# A nanobody against PqqD: reading the interface residue by residue

The target was coenzyme PQQ synthesis protein D (PqqD) from Eubacteriales: MSTKVKNYLDFIPIKNENIAWVEDSFGIVTLEITRNTLFDVIAQKAFKVPQKSYVKLDRHGSFVWKCIDNNKSVYELSKDVKGHFANDAEPLIERLIEFITILESNRFVKFKKGGK

The starting binder was a nanobody, numbered sequentially along its chain: QVQLVESGGGLVQAGGSLRLSCAASGRTISTYDMGWFRQAPGKEREFVAAISSSGGSTYYADSVKGRFTISRDNAKNTVYLQMNSLKPEDTAVYYCAAFRMRPGPWIIIIETFYWGQGTQVTVSS

A model of the two together, with the target as the first chain:
């Protein structure tokens, strides 16, 4: 495990307040986003048509999304996942890091500045 | 640019079948993942089925597995949705879409580039 991976576990994800999301009766979360690329902006101005993308989380992703309280580190989230799913989440750390990285890359979350 | 036009919708009795077609123009769809979404009155638009750009992978919502079959014919620049054993809850406007599907652990991101205008499917009991 690299030094960069160990430092990543200390990061605190914060949900992007501008991302709409819904939960179904089975606890499955769907995120809805509007794309603001240069092409999207031109199309929106010219035709007044919003761009949307659909993001579906499975039962593991939905659980983690709901556990993000803007105070728990990635490491603390891993303990929540292990406690809820036990071995069903393995390999847990690798999957969680990749999942959070996807969330951050798509601006569904950001990391708390200063870490404090 | 790509224009997507759906056809094949209509009124059908429960238990019946319909085949939807999505004809693309402007550019080939061979590089896109393609699929179908639907929206029932008062509900959010939902994923129905997808087929990878190569045609090698297909994906279905649980509510339609075993009843619906997606296929593509890149030579005709067309995507199909064969809908069998239709139920009243399948009633919706069906939209064809061209997108990029990016699966990851615990997440699937669908980035839609083009939407069709939709075709109405009504299933009567």
């Amino acid at each position: 495990m690299s030094t960069k991976v160990k430092n990543y576990l200390d990061f605190i994800p914060i949900k992007n307040e501008n991302i709409a999301w819904v939960e179904d009766s089975f606890g499955i979360v769907t995120l809805e986003i509007t794309r603001n690329t240069l092409f999207d902006v031109i199309a929106q101005k010219a035709f007044k048509v919003p761009q949307k993308s659909y993001v579906k989380l499975d039962r593991h992703g939905s659980f983690v999304w709901k556990c993000i309280d803007n105070n728990k580190s990635v490491y603390e989230l891993s303990k929540d996942v292990k406690g809820h799913f036990a071995n069903d989440a393995e390999p847990l750390i690798e999957r969680l890091i990749e999942f959070i990285t996807i969330l951050e890359s798509n601006r569904f979350v950001k990391f708390k500045k200063g870490g404090k | 640019q790509v224009q997507l036009v759906e056809s094949g919708g209509g009124l059908v009795q429960a238990g019946g079948s319909l085949r939807l077609s999505c004809a693309a123009s402007g550019r080939t769809i061979s590089t896109y993942d393609m699929g179908w979404f639907r929206q029932a009155p008062g509900k959010e638009r939902e994923f129905v089925a997808a087929i990878s750009s190569s045609g090698g992978s297909t994906y279905y919502a649980d509510s339609v597995k075993g009843r619906f079959t997606i296929s593509r014919d890149n030579a005709k620049n067309t995507v199909y949705l064969q809908m069998n054993s239709l139920k009243p809850e399948d009633t919706a406007v069906y939209y064809c879409a061209a997108f990029r599907m990016r699966p990851g652990p615990w997440i699937i991101i669908i980035e839609t580039f083009y939407w069709g205008q939709g075709t109405q499917v009504t299933v009567s009991s």

The site was an exposed strand of PqqD, from Lys52 to Leu57, and a largely hydrophobic pocket among the neighboring helices. The nanobody's CDR3 loop ran along the strand, with Trp106, Ile108 and Ile110 forming backbone hydrogen bonds to the target's Asp58, Lys56 and Tyr54. Binder Trp106 also lay against the target's Asp58, His60, Gly61, Val64, Arg95, Leu96 and Phe99, while binder Ile107 met its Val55, Leu57, Phe99 and Ile102.

All structures and binding effects here are computed predictions, however plausible, and none was measured. Each candidate added mutations to the reference, the best design up to that point.

## The strand and its flanks

The first candidate, E111D with T112I, gave a predicted gain. Binder Glu111 had formed a salt bridge with target Arg35; the shorter Asp111 instead rested on Pro50 and hydrogen-bonded to Ser53. Binder Thr112 had only grazed the target, whereas Ile112 lay against Lys52 and Tyr54 and made backbone hydrogen bonds with Gln51 and Lys52. The pair seemed to extend the strand pairing, though their contributions could not be separated. This became the reference.

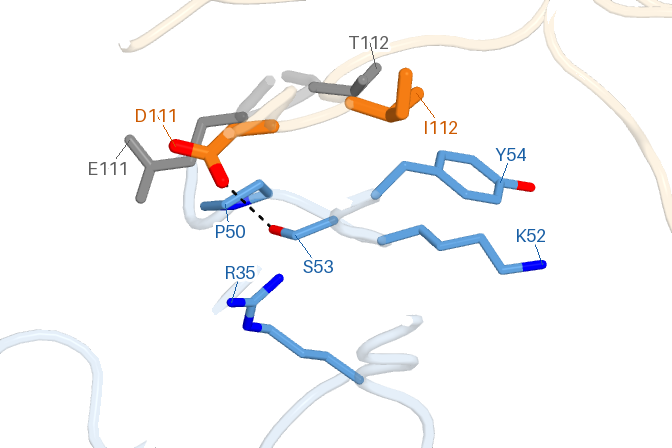
E111D and T112I near target Arg35, Pro50, Lys52, Ser53 and Tyr54, with old side chains in gray, new ones in orange and target residues in blue. Throughout, dashed lines are the polar contacts of just the one model drawn; the text goes by what most predictions agree on, which may be fewer bonds.

I112H with F113Y scored far below the reference. The more polar His112 kept none of isoleucine's hold on the strand. Binder Phe113 had covered target Lys48, Val49 and Pro50, with a backbone hydrogen bond to Gln51, but Tyr113 met Phe39 instead. Either mutation could have dislodged this end of the loop.

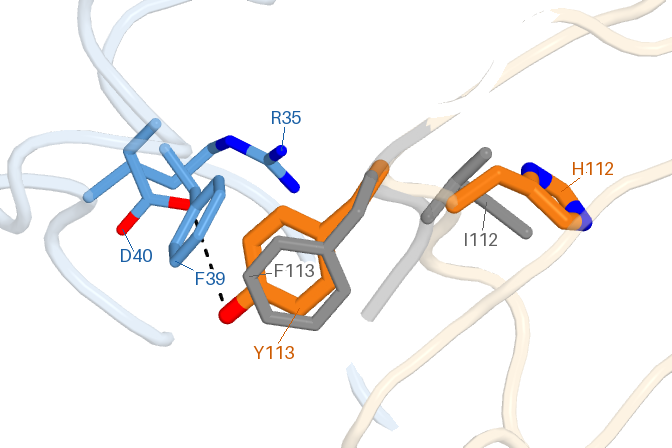
F113Y and I112H beside target Arg35, Phe39 and Asp40, with the old binder laid onto the new pose.

Combining R102L and F113I brought a large predicted loss, and the complex could not be modelled reliably. In the reference, binder Arg102 hydrogen-bonded to target Asn106, which a leucine side chain cannot do, and Phe113 offered a broad ring that isoleucine lacks. Which change mattered remained open.

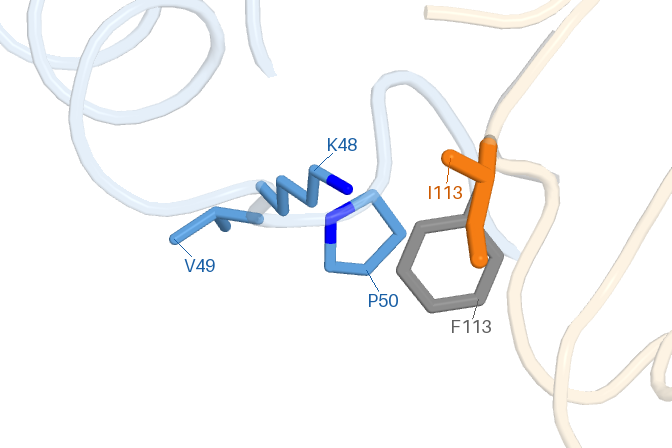
F113I near target Lys48, Val49 and Pro50, with the variant laid onto the earlier design's pose.

The candidate carrying R102V and I112L was expected to be a much weaker binder, again with no dependable placement. Valine removed the same hydrogen-bonding group, while leucine reshaped the side chain facing target Lys52 and Tyr54. Replacing binder Arg102 was common to both losses, which made it a suspect without proving the case.

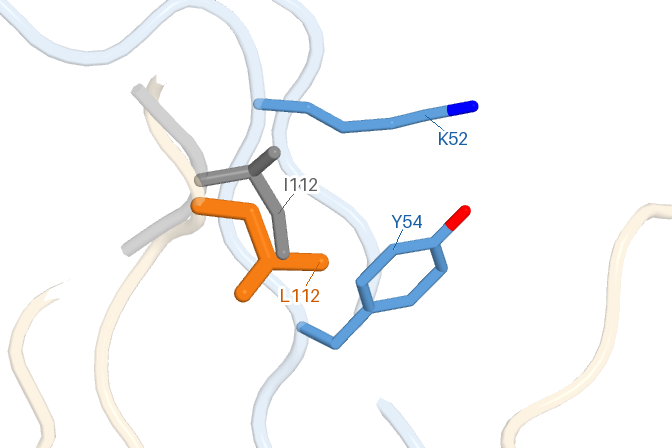
I112L near target Lys52 and Tyr54, with the variant laid onto the earlier design's pose.

## The pocket and its surroundings

I107L scored about level with the reference, which stayed in place. Leucine touched target Val55, Leu57, Phe99 and Ile102 just as isoleucine had. Nearby, binder Ile109 traded target Phe108 for Ile102, and binder Ile108 let go of Lys56. The pocket apparently accepted either branching pattern in an aliphatic side chain of this size.

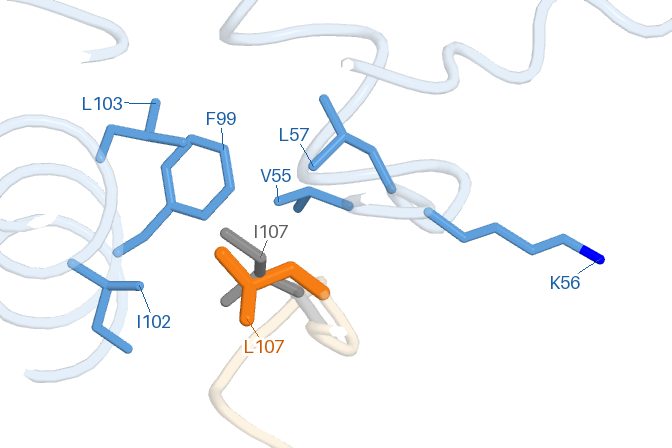
I107L among target Val55, Lys56, Leu57, Phe99, Ile102 and Leu103.

R27Q together with D111H produced a predicted loss. In CDR1, Gln27 replaced an arginine uncomfortably near the positive target Lys48 and hydrogen-bonded to that lysine. His111 preserved aspartate's contacts with target Pro50 and Ser53. Those local changes did not explain the result, but farther away binder Arg102 lost its bond to Asn106 and binder Ile108 its packing against Lys56.

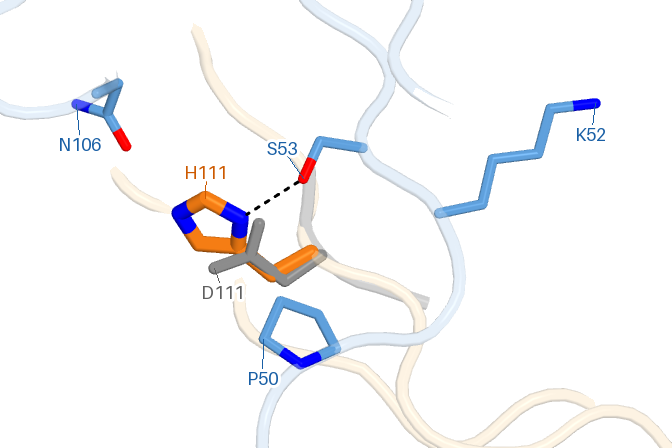
D111H near target Pro50, Lys52, Ser53 and Asn106.

With G104L alone, the design was expected to be a weaker binder. Leucine settled against target Ile102, which glycine had hardly reached. However, binder Pro105 lost target Arg95, Trp106 lost Val64, and Ile108 no longer leaned on Lys56. Glycine's small size or backbone freedom probably helped its neighbors seat themselves, so one added contact came at a wider cost.

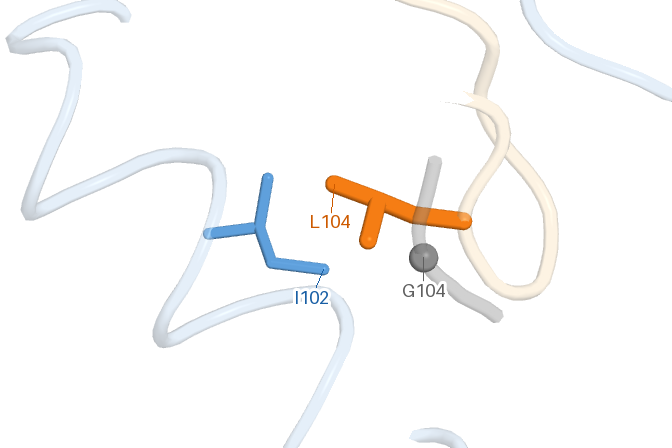
G104L beside target Ile102.

A large predicted loss followed W106N with I107E, and no trustworthy complex emerged. Asparagine gave up the broad ring that had reached target Val64, Leu96 and Phe99, and glutamate put a charge where isoleucine had met only nonpolar side chains. Both plausibly undermined the hydrophobic center of the interface.

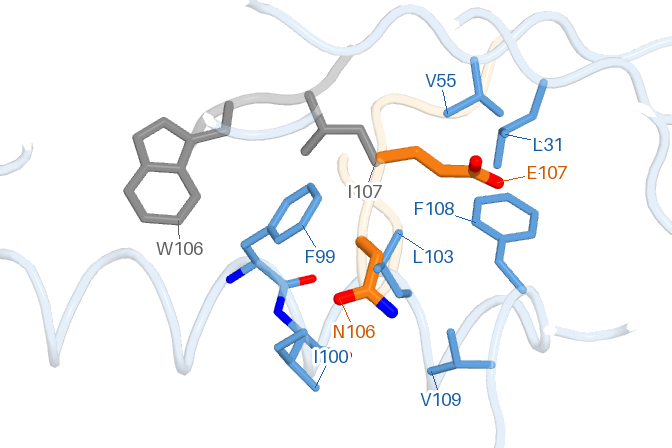
W106N and I107E near target Leu31, Val55, Phe99, Ile100, Leu103, Phe108 and Val109, with the variant laid onto the earlier design's pose.

## The helix rim and the paired backbone

P105T with F113L scored above the reference and replaced it. Binder Thr105 kept proline's contacts with target Arg95 and Glu98 and added a hydrogen bond to Glu98; unlike proline, threonine has donor groups to offer a carboxylate. Leu113 had no persistent target contact, giving up those of phenylalanine. Binder Ile110 gained packing against Tyr54, although Ile112 lost its bond to Gln51 and Ile108 its packing against Lys56. The new hydrogen bond was an attractive explanation, but neither mutation was tested alone.

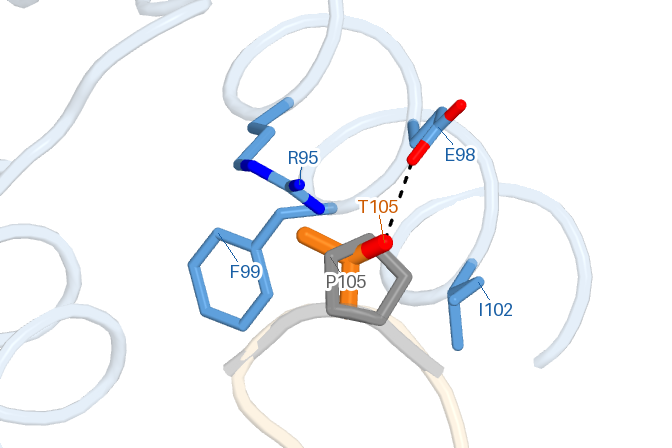
P105T near target Arg95, Glu98, Phe99 and Ile102.

The pair I110L and D111L scored below this new reference. Binder Leu110 retained both the backbone bond and the packing with target Tyr54. Leu111, however, only brushed Ser53, losing aspartate's hydrogen bond there and its contact with Pro50. The contacts pointed to position 111, where a polar group seemed better suited to the serine hydroxyl.

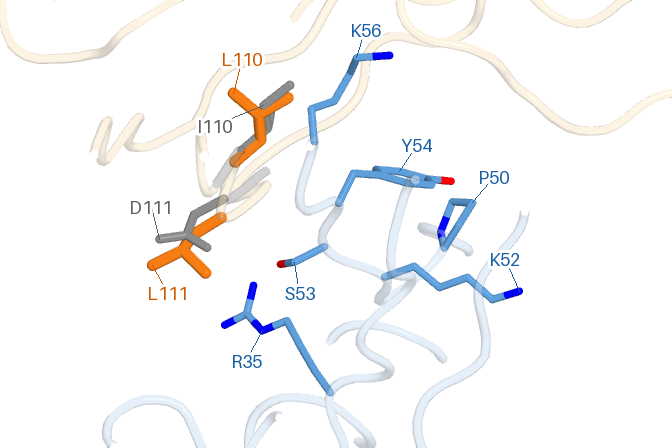
I110L and D111L near target Arg35, Pro50, Lys52, Ser53, Tyr54 and Lys56.

T105L with I112L was expected to be a weaker binder. Leu112 reproduced isoleucine's contacts with target Lys52 and Tyr54. Leu105 still lay against target Arg95 and Glu98 but lacked the hydrogen bond, while binder Trp106 lost Val64 and Ile107 lost target Phe99. This supported a role for the threonine, perhaps in seating the adjacent pocket residues.

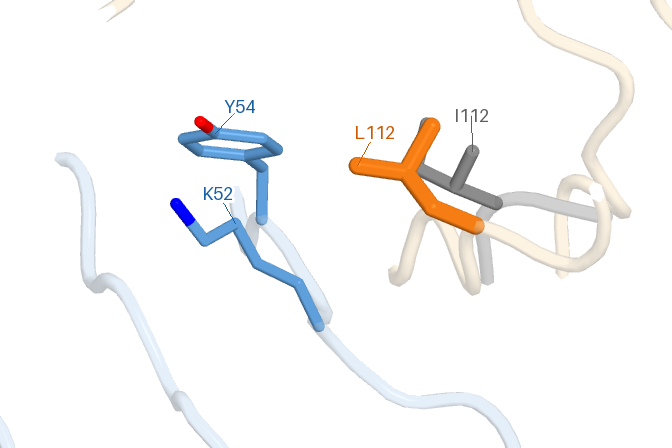
I112L beside target Lys52 and Tyr54.

For G104D with I108P, the predicted loss was large and the binding arrangement uncertain. Binder Ile108 had paired its backbone with target Lys56, and proline, lacking an amide hydrogen, is poorly suited to strand pairing. Aspartate also placed bulk and charge where glycine had skimmed target Ile102. Either could have disrupted the loop.

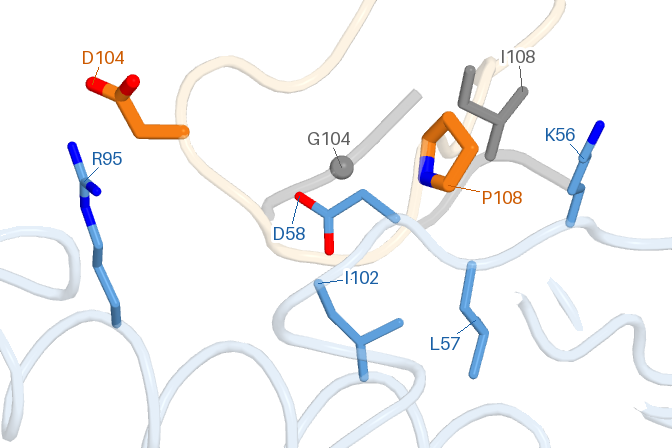
I108P and G104D near target Lys56, Leu57, Asp58, Arg95 and Ile102.

I107F with I109E fell far below the reference in score and yielded no credible docked structure. Phenylalanine may have been too bulky for a pocket that accommodated isoleucine and leucine. Glutamate brought a charge to the nonpolar patch of target Val55 and Phe108, previously covered by binder Ile109.

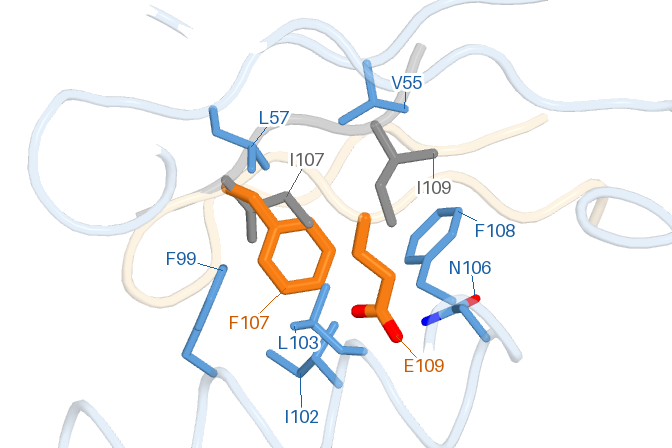
I107F and I109E near target Val55, Leu57, Phe99, Ile102, Leu103, Asn106 and Phe108.

## The body and base of CDR3

F99L, at the binder's own position 99, gave a predicted gain and became the reference. Neither phenylalanine nor leucine made lasting contact with the target, though binder Ile108 regained its packing against Lys56. The contacts explained little; the smaller side chain may have acted through the loop's conformation.

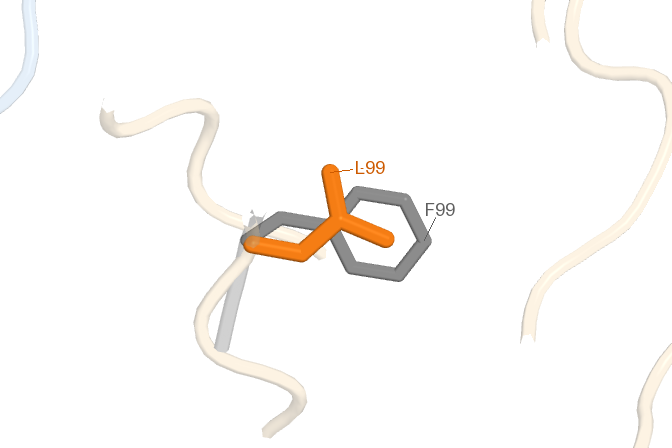
F99L in the binder, with no target residue close enough to be drawn.

I107L combined with L113Y was expected to be a far weaker binder. The nanobody shifted, leaving Leu107 with only target Ile102 from its former pocket, and Tyr113, like leucine, found no stable partner. Framework residues Phe37 and Asp62 left target Tyr54 and Phe26. Binder Glu44 gained a salt bridge to Lys56, but Arg100 approached the similarly charged target Arg35. Since I107L had been neutral earlier, suspicion fell on the tyrosine.

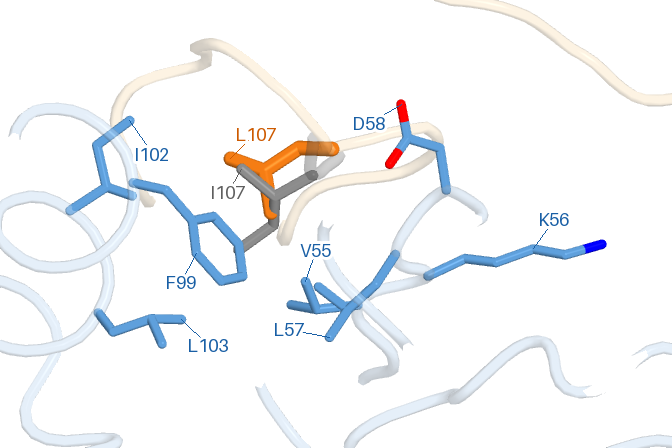
I107L near target Val55, Lys56, Leu57, Asp58, Phe99, Ile102 and Leu103.

R102W with I112M led to a large predicted loss. Binder Trp102 lost arginine's hydrogen bond to target Asn106 and scarcely reached Ile102, while Met112 gave up the grip on Lys52 and Tyr54. The binder again moved, losing the same framework contacts. New packing of binder Ile108 on Asp58 and Asp111 on Ser53 evidently did not compensate.

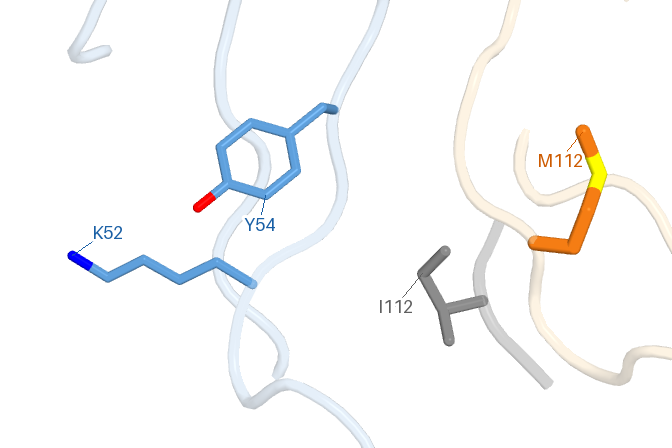
I112M beside target Lys52 and Tyr54.

L113Y on its own scored far below the reference. Neither residue held a consistent target contact, yet the binder shifted, its framework left Tyr54 and Phe26, and its Arg100 neared target Arg35. Tyrosine alone was thus enough for a large loss, and it may have driven the earlier ones that included it. Because phenylalanine had been accommodated in earlier references, the extra hydroxyl may have disturbed the base of the loop.

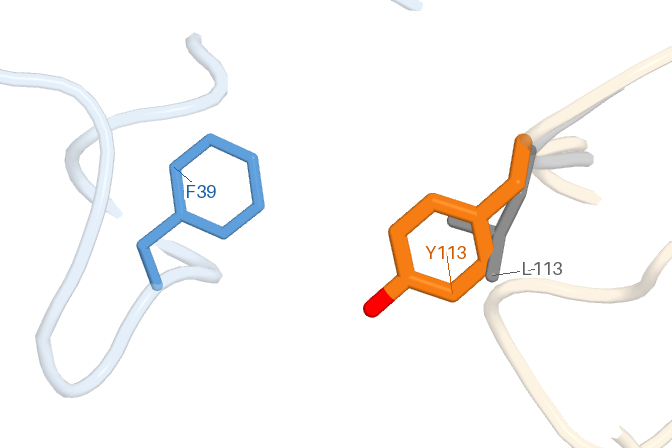
L113Y near target Phe39, with the old binder laid onto the new pose.

## The whole interface

The best design carried F99L, P105T, E111D, T112I and F113L. It scored far above the starting nanobody, and its interface was predicted with confidence.

Its sequence was: QVQLVESGGGLVQAGGSLRLSCAASGRTISTYDMGWFRQAPGKEREFVAAISSSGGSTYYADSVKGRFTISRDNAKNTVYLQMNSLKPEDTAVYYCAALRMRPGTWIIIIDILYWGQGTQVTVSS

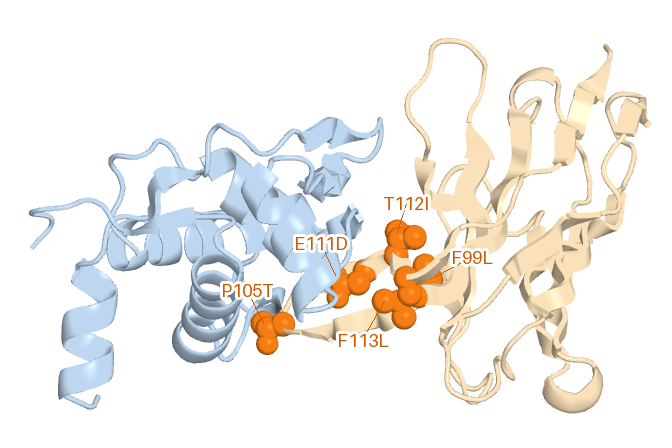
The final complex, with the target in pale blue, the binder in pale orange and side chains that differ from the start as orange spheres.

Against PqqD, the predictions favored a CDR3 that paired with the exposed strand while filling the adjacent pocket. Binder positions 106, 108, 110 and 112 supplied the backbone bonds. The hydrophobic center called for a large aromatic in Trp106, isoleucine or leucine at 107, and nonpolar Ile109 over target Val55 and Phe108. Binder Ile110, Ile112 and framework Phe37 and Trp115 gathered around target Tyr54.

At the margins, the favored designs had hydrogen-bonding side chains: Arg102 for target Asn106, Thr105 for Glu98 and Asp111 for Ser53. They also had glycine at binder position 104 and leucine at 99 and 113, where loop shape probably mattered more than direct contact.

The clearest things to avoid were leucine at 104 and tyrosine at 113, each a predicted loss on its own. Paired mutations also argued, less decisively, against charges at 107 or 109, proline in the paired strand, histidine or methionine at 112, and replacing Trp106 or Arg102.